A protein surface that mixes arginines with exposed hydrophobic side chains poses a chemical problem: a binder must cover the nonpolar atoms while leaving charged and polar groups with partners or access to water. The target here, the ATP-binding protein of a phosphonate ABC transporter from Coriobacteriia, presented such a surface to a three-helix minibinder of 69 residues.

Target sequence: MLGTPSVERQGFEPLLLLEGVTKSYDGWSKALDDVSLSVARGEFVSIIGCSGAGKSTLLRCVNRLIDPTQGSVVFDGDDVTHVRGRALRQTRRRIAMVFQHYNLVYRATAIENVLQGRLGYKSAVAGMLGLFSEDEKRRAFEILDQVGLADFAYARTDQLSGGQKQRVGIARALVQDPLLMLADEPIASLDPKSSRTVMEHLRWAADELGVACLANLHQVDFAMEFSDRIVALKKGRVVFDGAPHLLDEAAIADIYGTNEEAEAGSDFGERSVRQVGELSGSRTREADPERLGKAEAKDSSSPEVAA

Starting binder sequence: MTFLEFFDEVAAGSRIFRRYYDAMHRAFYRLRRLFRRLYLDRGLMSEAEVEELTDQYGFLLFQALIDRV

Co-folded model of the target and the binder:
Amino acid sequence: MLGTPSVERQGFEPLLLLEGVTKSYDGWSKALDDVSLSVARGEFVSIIGCSGAGKSTLLRCVNRLIDPTQGSVVFDGDDVTHVRGRALRQTRRRIAMVFQHYNLVYRATAIENVLQGRLGYKSAVAGMLGLFSEDEKRRAFEILDQVGLADFAYARTDQLSGGQKQRVGIARALVQDPLLMLADEPIASLDPKSSRTVMEHLRWAADELGVACLANLHQVDFAMEFSDRIVALKKGRVVFDGAPHLLDEAAIADIYGTNEEAEAGSDFGERSVRQVGELSGSRTREADPERLGKAEAKDSSSPEVAA
Amino acid sequence: MTFLEFFDEVAAGSRIFRRYYDAMHRAFYRLRRLFRRLYLDRGLMSEAEVEELTDQYGFLLFQALIDRV
Repeated sequence: MLGTPSVERQGFEPLLLLEGVTKSYDGWSKALDDVSLSVARGEFVSIIGCSGAGKSTLLRCVNRLIDPTQGSVVFDGDDVTHVRGRALRQTRRRIAMVFQHYNLVYRATAIENVLQGRLGYKSAVAGMLGLFSEDEKRRAFEILDQVGLADFAYARTDQLSGGQKQRVGIARALVQDPLLMLADEPIASLDPKSSRTVMEHLRWAADELGVACLANLHQVDFAMEFSDRIVALKKGRVVFDGAPHLLDEAAIADIYGTNEEAEAGSDFGERSVRQVGELSGSRTREADPERLGKAEAKDSSSPEVAA
Repeated sequence: MTFLEFFDEVAAGSRIFRRYYDAMHRAFYRLRRLFRRLYLDRGLMSEAEVEELTDQYGFLLFQALIDRV
């Protein structure tokens, strides 16, 4: 009997396992259609695909903000598909979110926002009064320092750049002591330098803290650079799941070029191909006459990203 | 995405959060009215600033709801 297939399955049980996950809001169309994927502990997985391909719906099914219509969600060895009450709250404590729009209190300081990641561990009264232990405050500051914001810990959050706000959100997620971080378009509104910094901190959390990351990204180049695996969604279905080096240009074109909108009125395939050799700093040409070689990117997938 | 757009999507897809649809909207609009009275009517914030503040607190209300359900 060669091999011990059960050893592979037993010894490497994934942190997150989605099996046959389907979501329909209206009973007719499927936002997710039979989605299966797994995430290992400490793994960085990026989800790519066009706008409306189901990426945010998938993330929201993972932490049960949205109920799957069919299929199962297994987290840390437990089927959490139908858990409720305390079991669901305990599951969600292990899953932290980083939001596209930060989800921060702008009038609070950075460290006050980070400390909110501890609220799930506190009574309602202690949370309302902002009663955090010295150990919690120290840890919050240490995490802020690790994301490069020690000098801004006591600054009001409304004084921070978008990239700095996103790093405060990462710190808040990390102070929660999660096993899994869900990042929903974490760099969508950021310039390339800030985007890189944010991605570096997400990667750092996976590498140094062992916090798995499941991130929705429109920026294929960042997904390829920072991820251990890429999962592509198209019309609610997984159409690619593998290491970044296996994602070739033909696969990328299929993921984005067969969008029904692209079919109807877009020269996407033709213009993208012709402009690849001319593309470069389309960012330096915010107005049409930037006078530089410029191209527009994949509009439905994200802000333009260099890759 | 505004808080209401976000929450409407969540409530559409969740049996749990759908039960709180009316309550969350009422709480959000009460906050909006309060912040407009405290800040907009007194000239302390622009309309855009008040809307942003209201959205931020909408997400805080939602986080509190998540912690309960």

All structures and binding effects described here were computed, not measured. Each variant was made from, and compared with, the best design up to that point, called the template. Mutations always refer to the binder.

## Gln56→Val

Against the starting template, the Gln56→Val variant lost on predicted affinity. Gln56, in the binder's third helix, had rested against target Tyr106 and hydrogen-bonded to its backbone. Valine, shorter and without a polar group, only brushed target Leu104 and Val105, which apparently did not compensate.

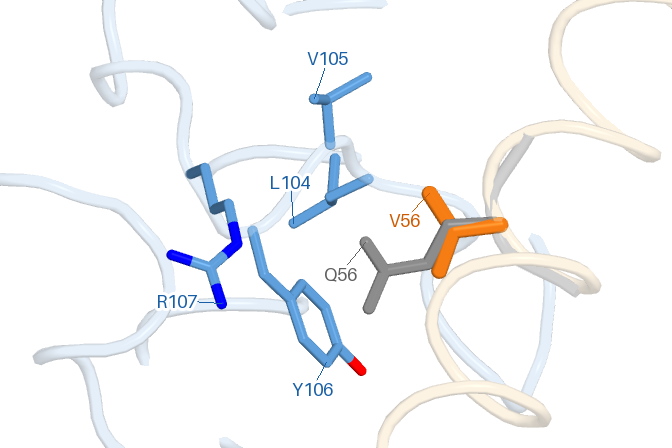
Gln56→Val, with the old side chain in gray, the new one in orange, and target Leu104, Val105, Tyr106 and Arg107 in blue. In every panel, a dashed line is a polar contact in that particular model; the text goes by what most predictions agree on, which may be fewer bonds.

## Val69→Thr

By prediction, Val69→Thr left binding about the same. The C-terminal valine had lain loosely beside target Gly85, Leu88, Arg89 and Arg92. The similarly shaped threonine formed a main-chain hydrogen bond with Gly85, and binder Gln56 gained packing against target Leu104 and Val105. These additions brought no evident benefit, and valine was kept.

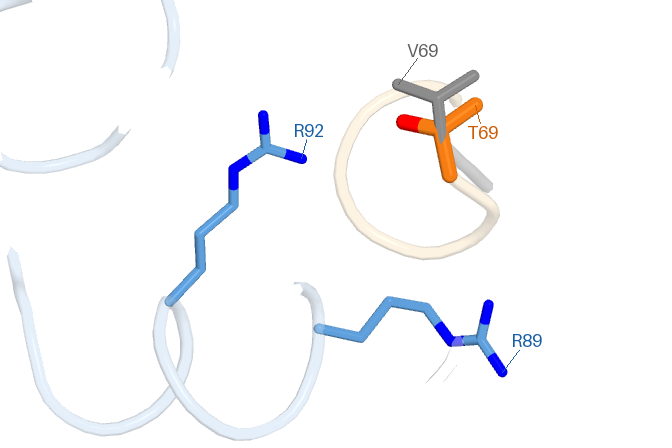
Val69→Thr beside target Arg89 and Arg92.

## Gly13→Ala

Between Gly13→Ala and the template, a large advantage in modelled binding went to the template. Gly13, at the end of the binder's first helix, had used its backbone to hydrogen-bond with target Lys23 and the main chain of target Asp67. The variant could not be placed reliably. Its methyl group may have crowded this close approach or disfavored a conformation accessible to glycine.

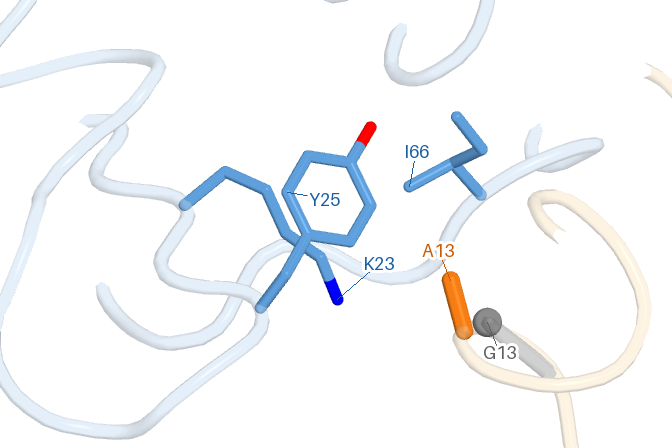
Gly13→Ala with target Lys23, Tyr25 and Ile66.

## Tyr57→Met

Tyr57→Met was predicted to render the binder less potent than the template at binding the target. The tyrosine, in the third helix, had packed against target Val105, which methionine scarcely reached. A rigid ring probably covered this nonpolar spot better than a flexible chain.

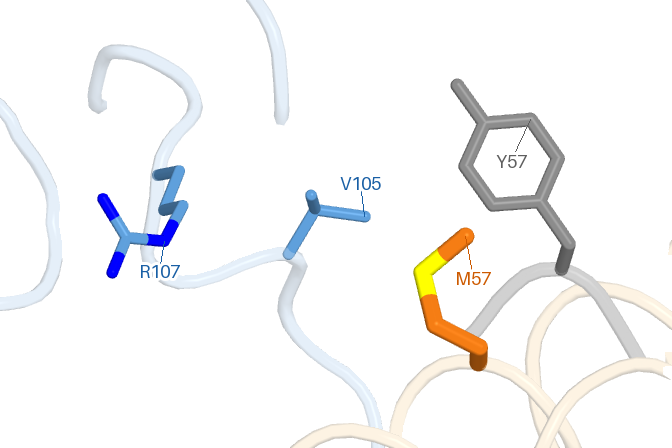
Tyr57→Met near target Val105 and Arg107.

## Ile66→Tyr

Against the template, the Ile66→Tyr variant won on computed affinity. The isoleucine, in the third helix, had packed against target Leu65 and Arg92. Tyrosine kept both contacts and, with the binder shifted, added hydrogen bonds from its hydroxyl to target Asn63 and from its backbone to Arg92. A nonpolar ring with a polar tip seemed to suit this mixed patch. The variant became the template.

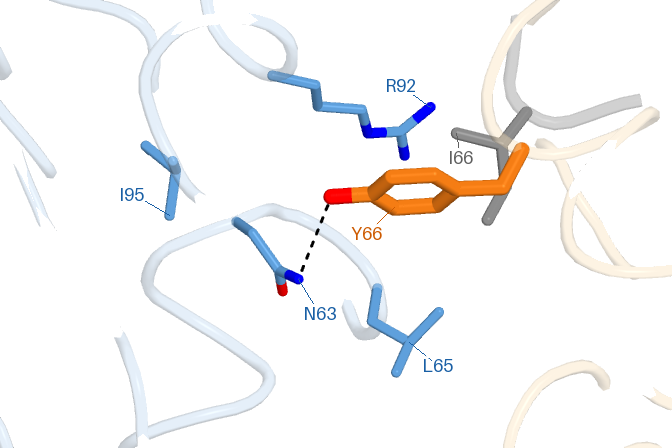
Ile66→Tyr among target Asn63, Leu65, Arg92 and Ile95.

## Val69→Ala

On this prediction, Val69→Ala made binding weaker. The binder shifted, although alanine grazed the same target residues as valine: Gly85, Leu88, Arg89 and Arg92. The contacts did not explain the loss. Since threonine had been tolerated earlier, the terminus may have preferred a branched side chain of valine's size.

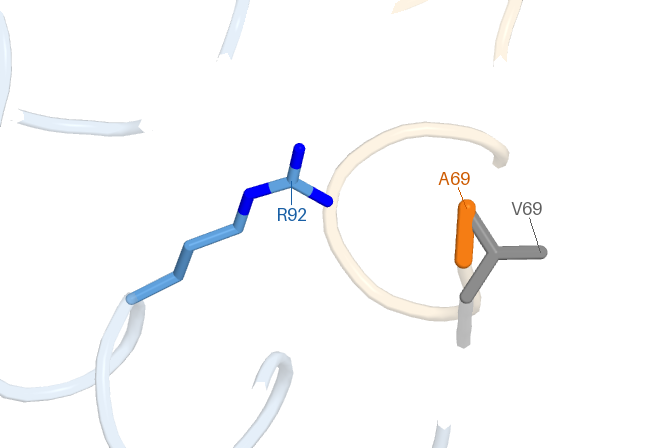
Val69→Ala beside target Arg92.

## Ser14→Thr

Comparing Ser14→Thr with the template gave the template a large advantage in predicted binding. The serine, in the loop between the first two helices, had only light contact with target Leu65, Ile66 and Asp67. No dependable binding orientation emerged with threonine. Its branch may have distorted the turn, where binder Gly13 and Arg15 made backbone hydrogen bonds to target Asp67.

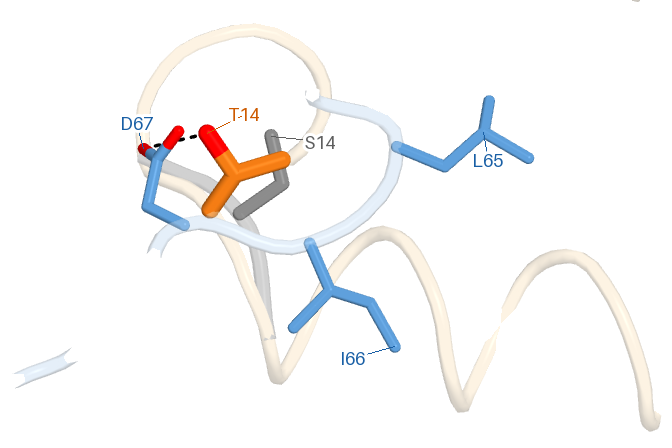
Ser14→Thr with target Leu65, Ile66 and Asp67.

## Met1→Tyr

Met1→Tyr was expected to make the design a far less potent binder than the template. The N-terminal methionine merely skimmed target Arg60 in this template, and the variant's placement was uncertain. A bulky ring might have been hard to accommodate, but so slight a contact did not account for so large an effect.

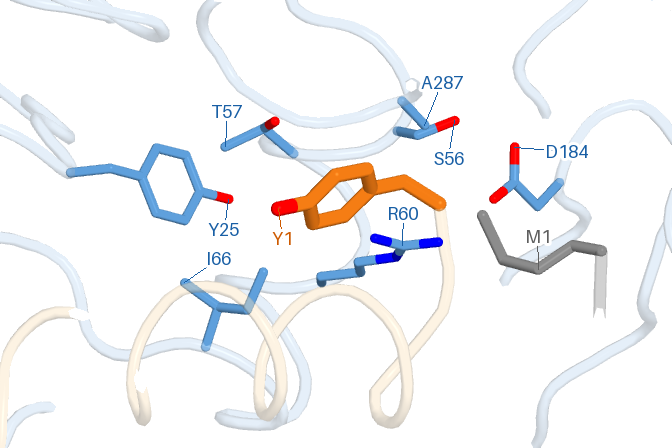
Met1→Tyr, superimposed on the template's pose, with target residues including Tyr25, Thr57, Arg60 and Ile66.

## Glu9→Pro

Against the template, the Glu9→Pro variant lost heavily on predicted affinity. The glutamate, in the first helix, had formed a salt bridge with target Arg60, whereas the variant had no well-defined bound position. Proline removed both the charge and a backbone NH needed for helical hydrogen bonding, and either loss could have been responsible.

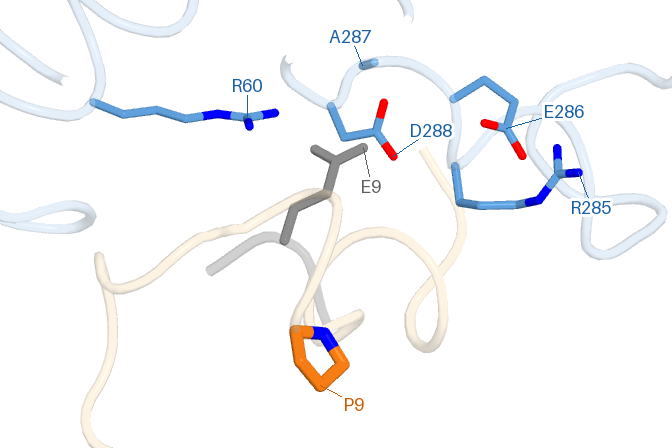
Glu9→Pro, superimposed on the template's pose, with target Arg60 and Arg285 through Asp288.

## Gln56→Glu

According to the prediction, Gln56→Glu made binding much weaker. Glutamate packed against target Val105 and Tyr106, but hydrogen-bonded to the backbone of target Arg107 instead of Tyr106. The binder moved, and its Tyr57 lost packing on Val105. Together with the valine result, this suggested a need for glutamine's neutral amide, a hydrogen-bond donor that neither replacement side chain offered.

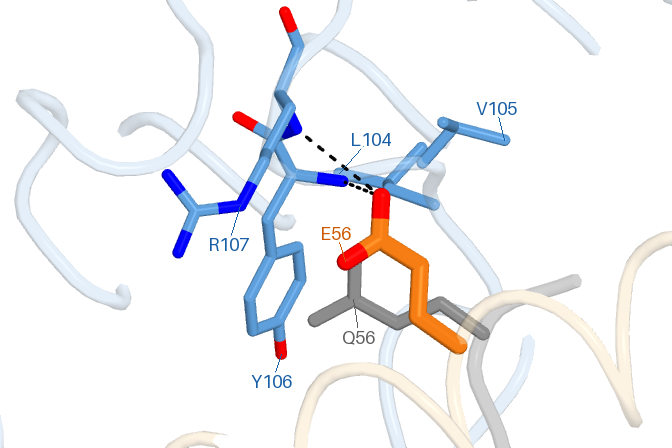
Gln56→Glu alongside target Leu104, Val105, Tyr106 and Arg107.

## Gln63→Arg

Between Gln63→Arg and the template, the advantage in computed binding went to the variant. The glutamine, in the third helix, had made no consistent contact, while arginine just reached target Gln116, Gly117 and Gln176. The binder also resettled, bringing its Gln56 against target Val105 and its Tyr57 against target Arg107, so the benefit may have been partly indirect. Arg63 joined Tyr66 in the template.

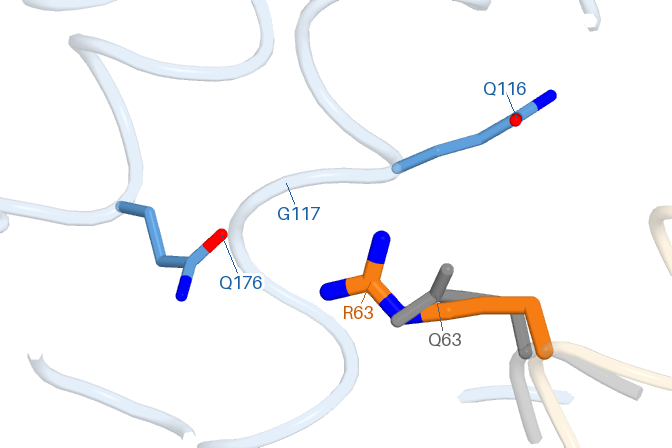
Gln63→Arg near target Gln116, Gly117 and Gln176.

## Leu60→His

Leu60→His rendered the modelled binder less potent at binding than the template. The leucine, in the third helix, had rested on target Gln116. Histidine lay against target Val105 instead, and binder Gln56 lost its own packing there. The polar ring probably fitted this space less well than an aliphatic side chain.

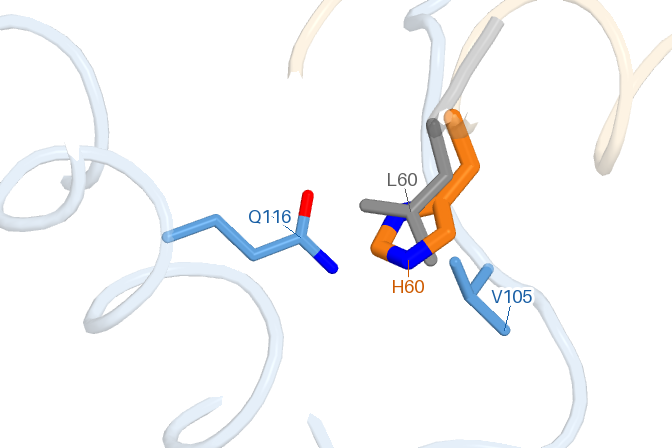
Leu60→His with target Val105 and Gln116.

## Phe17→Tyr

Against the template, the Phe17→Tyr variant lost on modelled affinity. This second-helix ring still packed on target Leu65, and its new hydroxyl hydrogen-bonded to target Arg92. Binder Leu53, Asp67 and Arg68 gained contacts with target Arg107, Leu119 and Ser123, respectively, while binder Tyr57 lost its packing on Arg107. The contacts gave no clear explanation, though stripping water from the hydroxyl may have cost more than its bond returned.

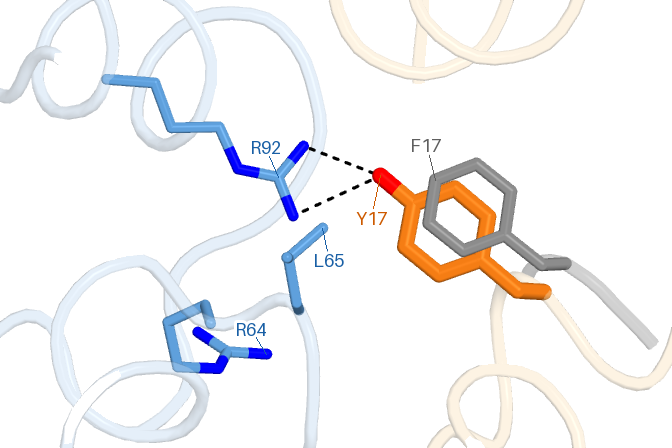
Phe17→Tyr beside target Arg64, Leu65 and Arg92.

## Tyr57→Trp

By prediction, Tyr57→Trp weakened binding. Tyrosine had packed against target Val105 and Arg107, whereas tryptophan held no lasting contact. With methionine also unfavorable, the position appeared to depend on tyrosine's particular shape more than on hydrophobicity or aromatic character alone.

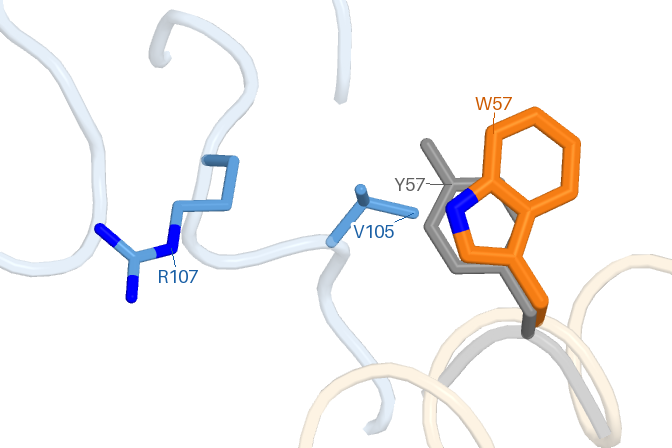
Tyr57→Trp near target Val105 and Arg107.

## Asp67→Phe

Comparing Asp67→Phe with the template gave the variant the advantage in predicted binding. The aspartate, late in the binder's third helix, had packed only on target Gly120. Phenylalanine also engaged target Arg92, Leu119 and Gln176. Meanwhile, binder Arg63 settled against target Gln116 and Leu119, and binder Gln56 against target Leu104. The ring probably buried surface that a small carboxylate could not cover. This variant became the template.

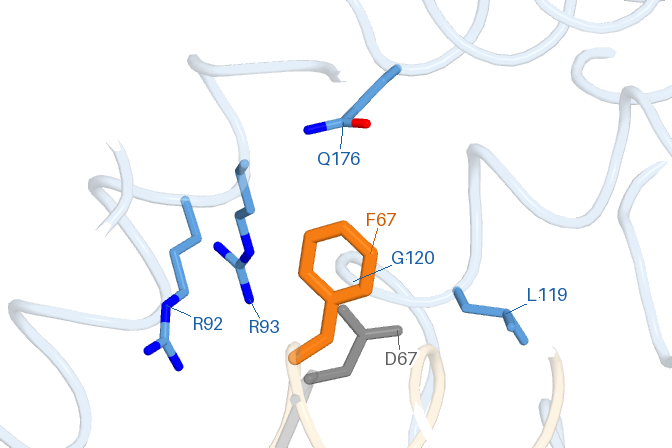
Asp67→Phe among target Arg92, Arg93, Leu119, Gly120 and Gln176.

## Leu53→Lys

Leu53→Lys was predicted to yield a less potent binder than the template. The leucine, in the third helix, had only brushed target Arg107. Lysine packed against it, and binder Gln56 lost its packing on target Leu104. Bringing two positive charges together plausibly outweighed the closer contact.

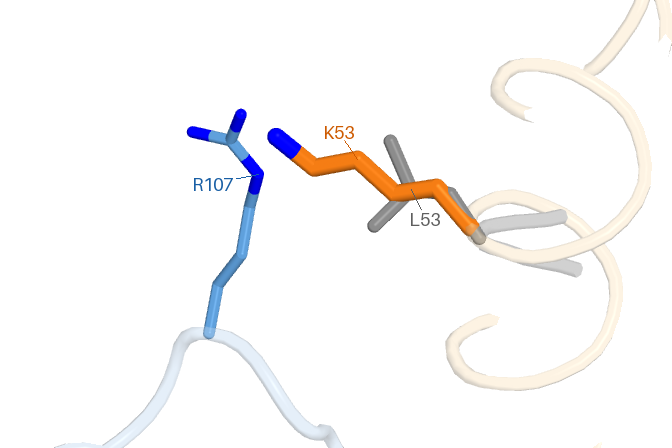
Leu53→Lys beside target Arg107.

## Arg63→Phe

Against the template, the Arg63→Phe variant roughly tied on predicted affinity. Arginine had packed against target Gln116, Leu119 and the like-charged Arg172. Phenylalanine removed that charge pairing and lay against target Met97, Gln116, Gly117 and Arg172. Binder Tyr66 gained packing on Met97, but binder Phe67 lost its packing on target Arg92. Since arginine had outperformed glutamine, bulk seemed more important here than charge. Arginine was retained.

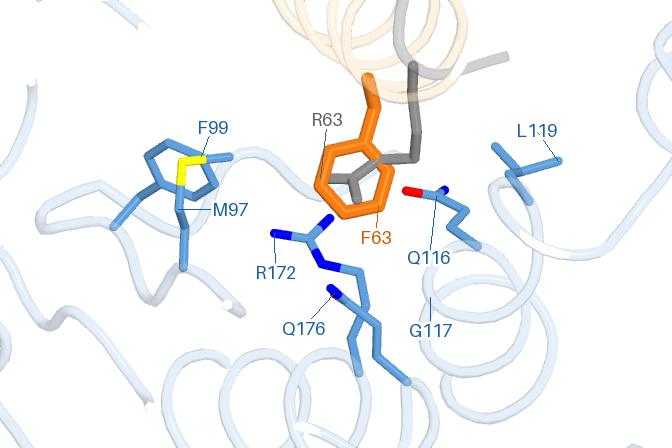
Arg63→Phe with target residues including Met97, Gln116, Gly117, Leu119 and Arg172.

## The resulting design

The best design combined Ile66→Tyr, Gln63→Arg and Asp67→Phe, and was predicted to bind far better than the starting sequence, with a confidently modelled interface.

Final binder sequence: MTFLEFFDEVAAGSRIFRRYYDAMHRAFYRLRRLFRRLYLDRGLMSEAEVEELTDQYGFLLFRALYFRV

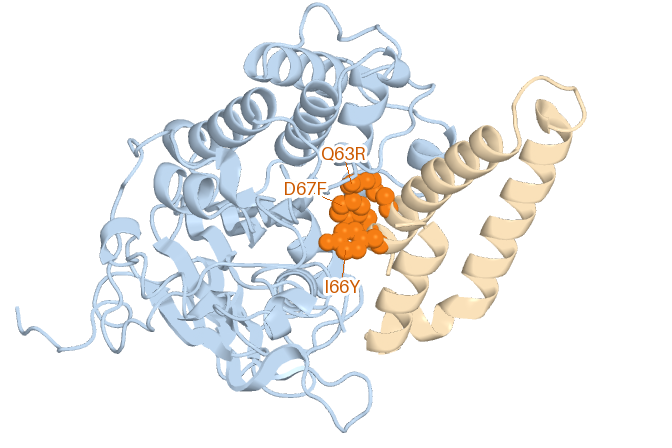
The final complex, with the target in pale blue, the binder in pale orange, and the side chains that differ from the start as orange spheres.

The predictions favored a third helix with large side chains near its end: arginine or phenylalanine at 63, tyrosine at 66 to pack on target Leu65 and Arg92 and bond to target Asn63, and phenylalanine at 67 to cover target Leu119 and Gly120. Earlier in that helix, they favored the amide of Gln56, the ring of Tyr57 and aliphatic Leu60 along the target's Leu104–Arg107 loop. Elsewhere in the binder, they supported keeping Glu9 opposite target Arg60, Phe17 on target Leu65, and the compact Gly13–Ser14 turn beside target Asp67.

They disfavored enlarging that turn, proline at 9, tyrosine at 1 or 17, lysine at 53, a carboxylate at 56, histidine at 60, and shortening Val69 to alanine. An added contact alone was no guarantee of better predicted binding.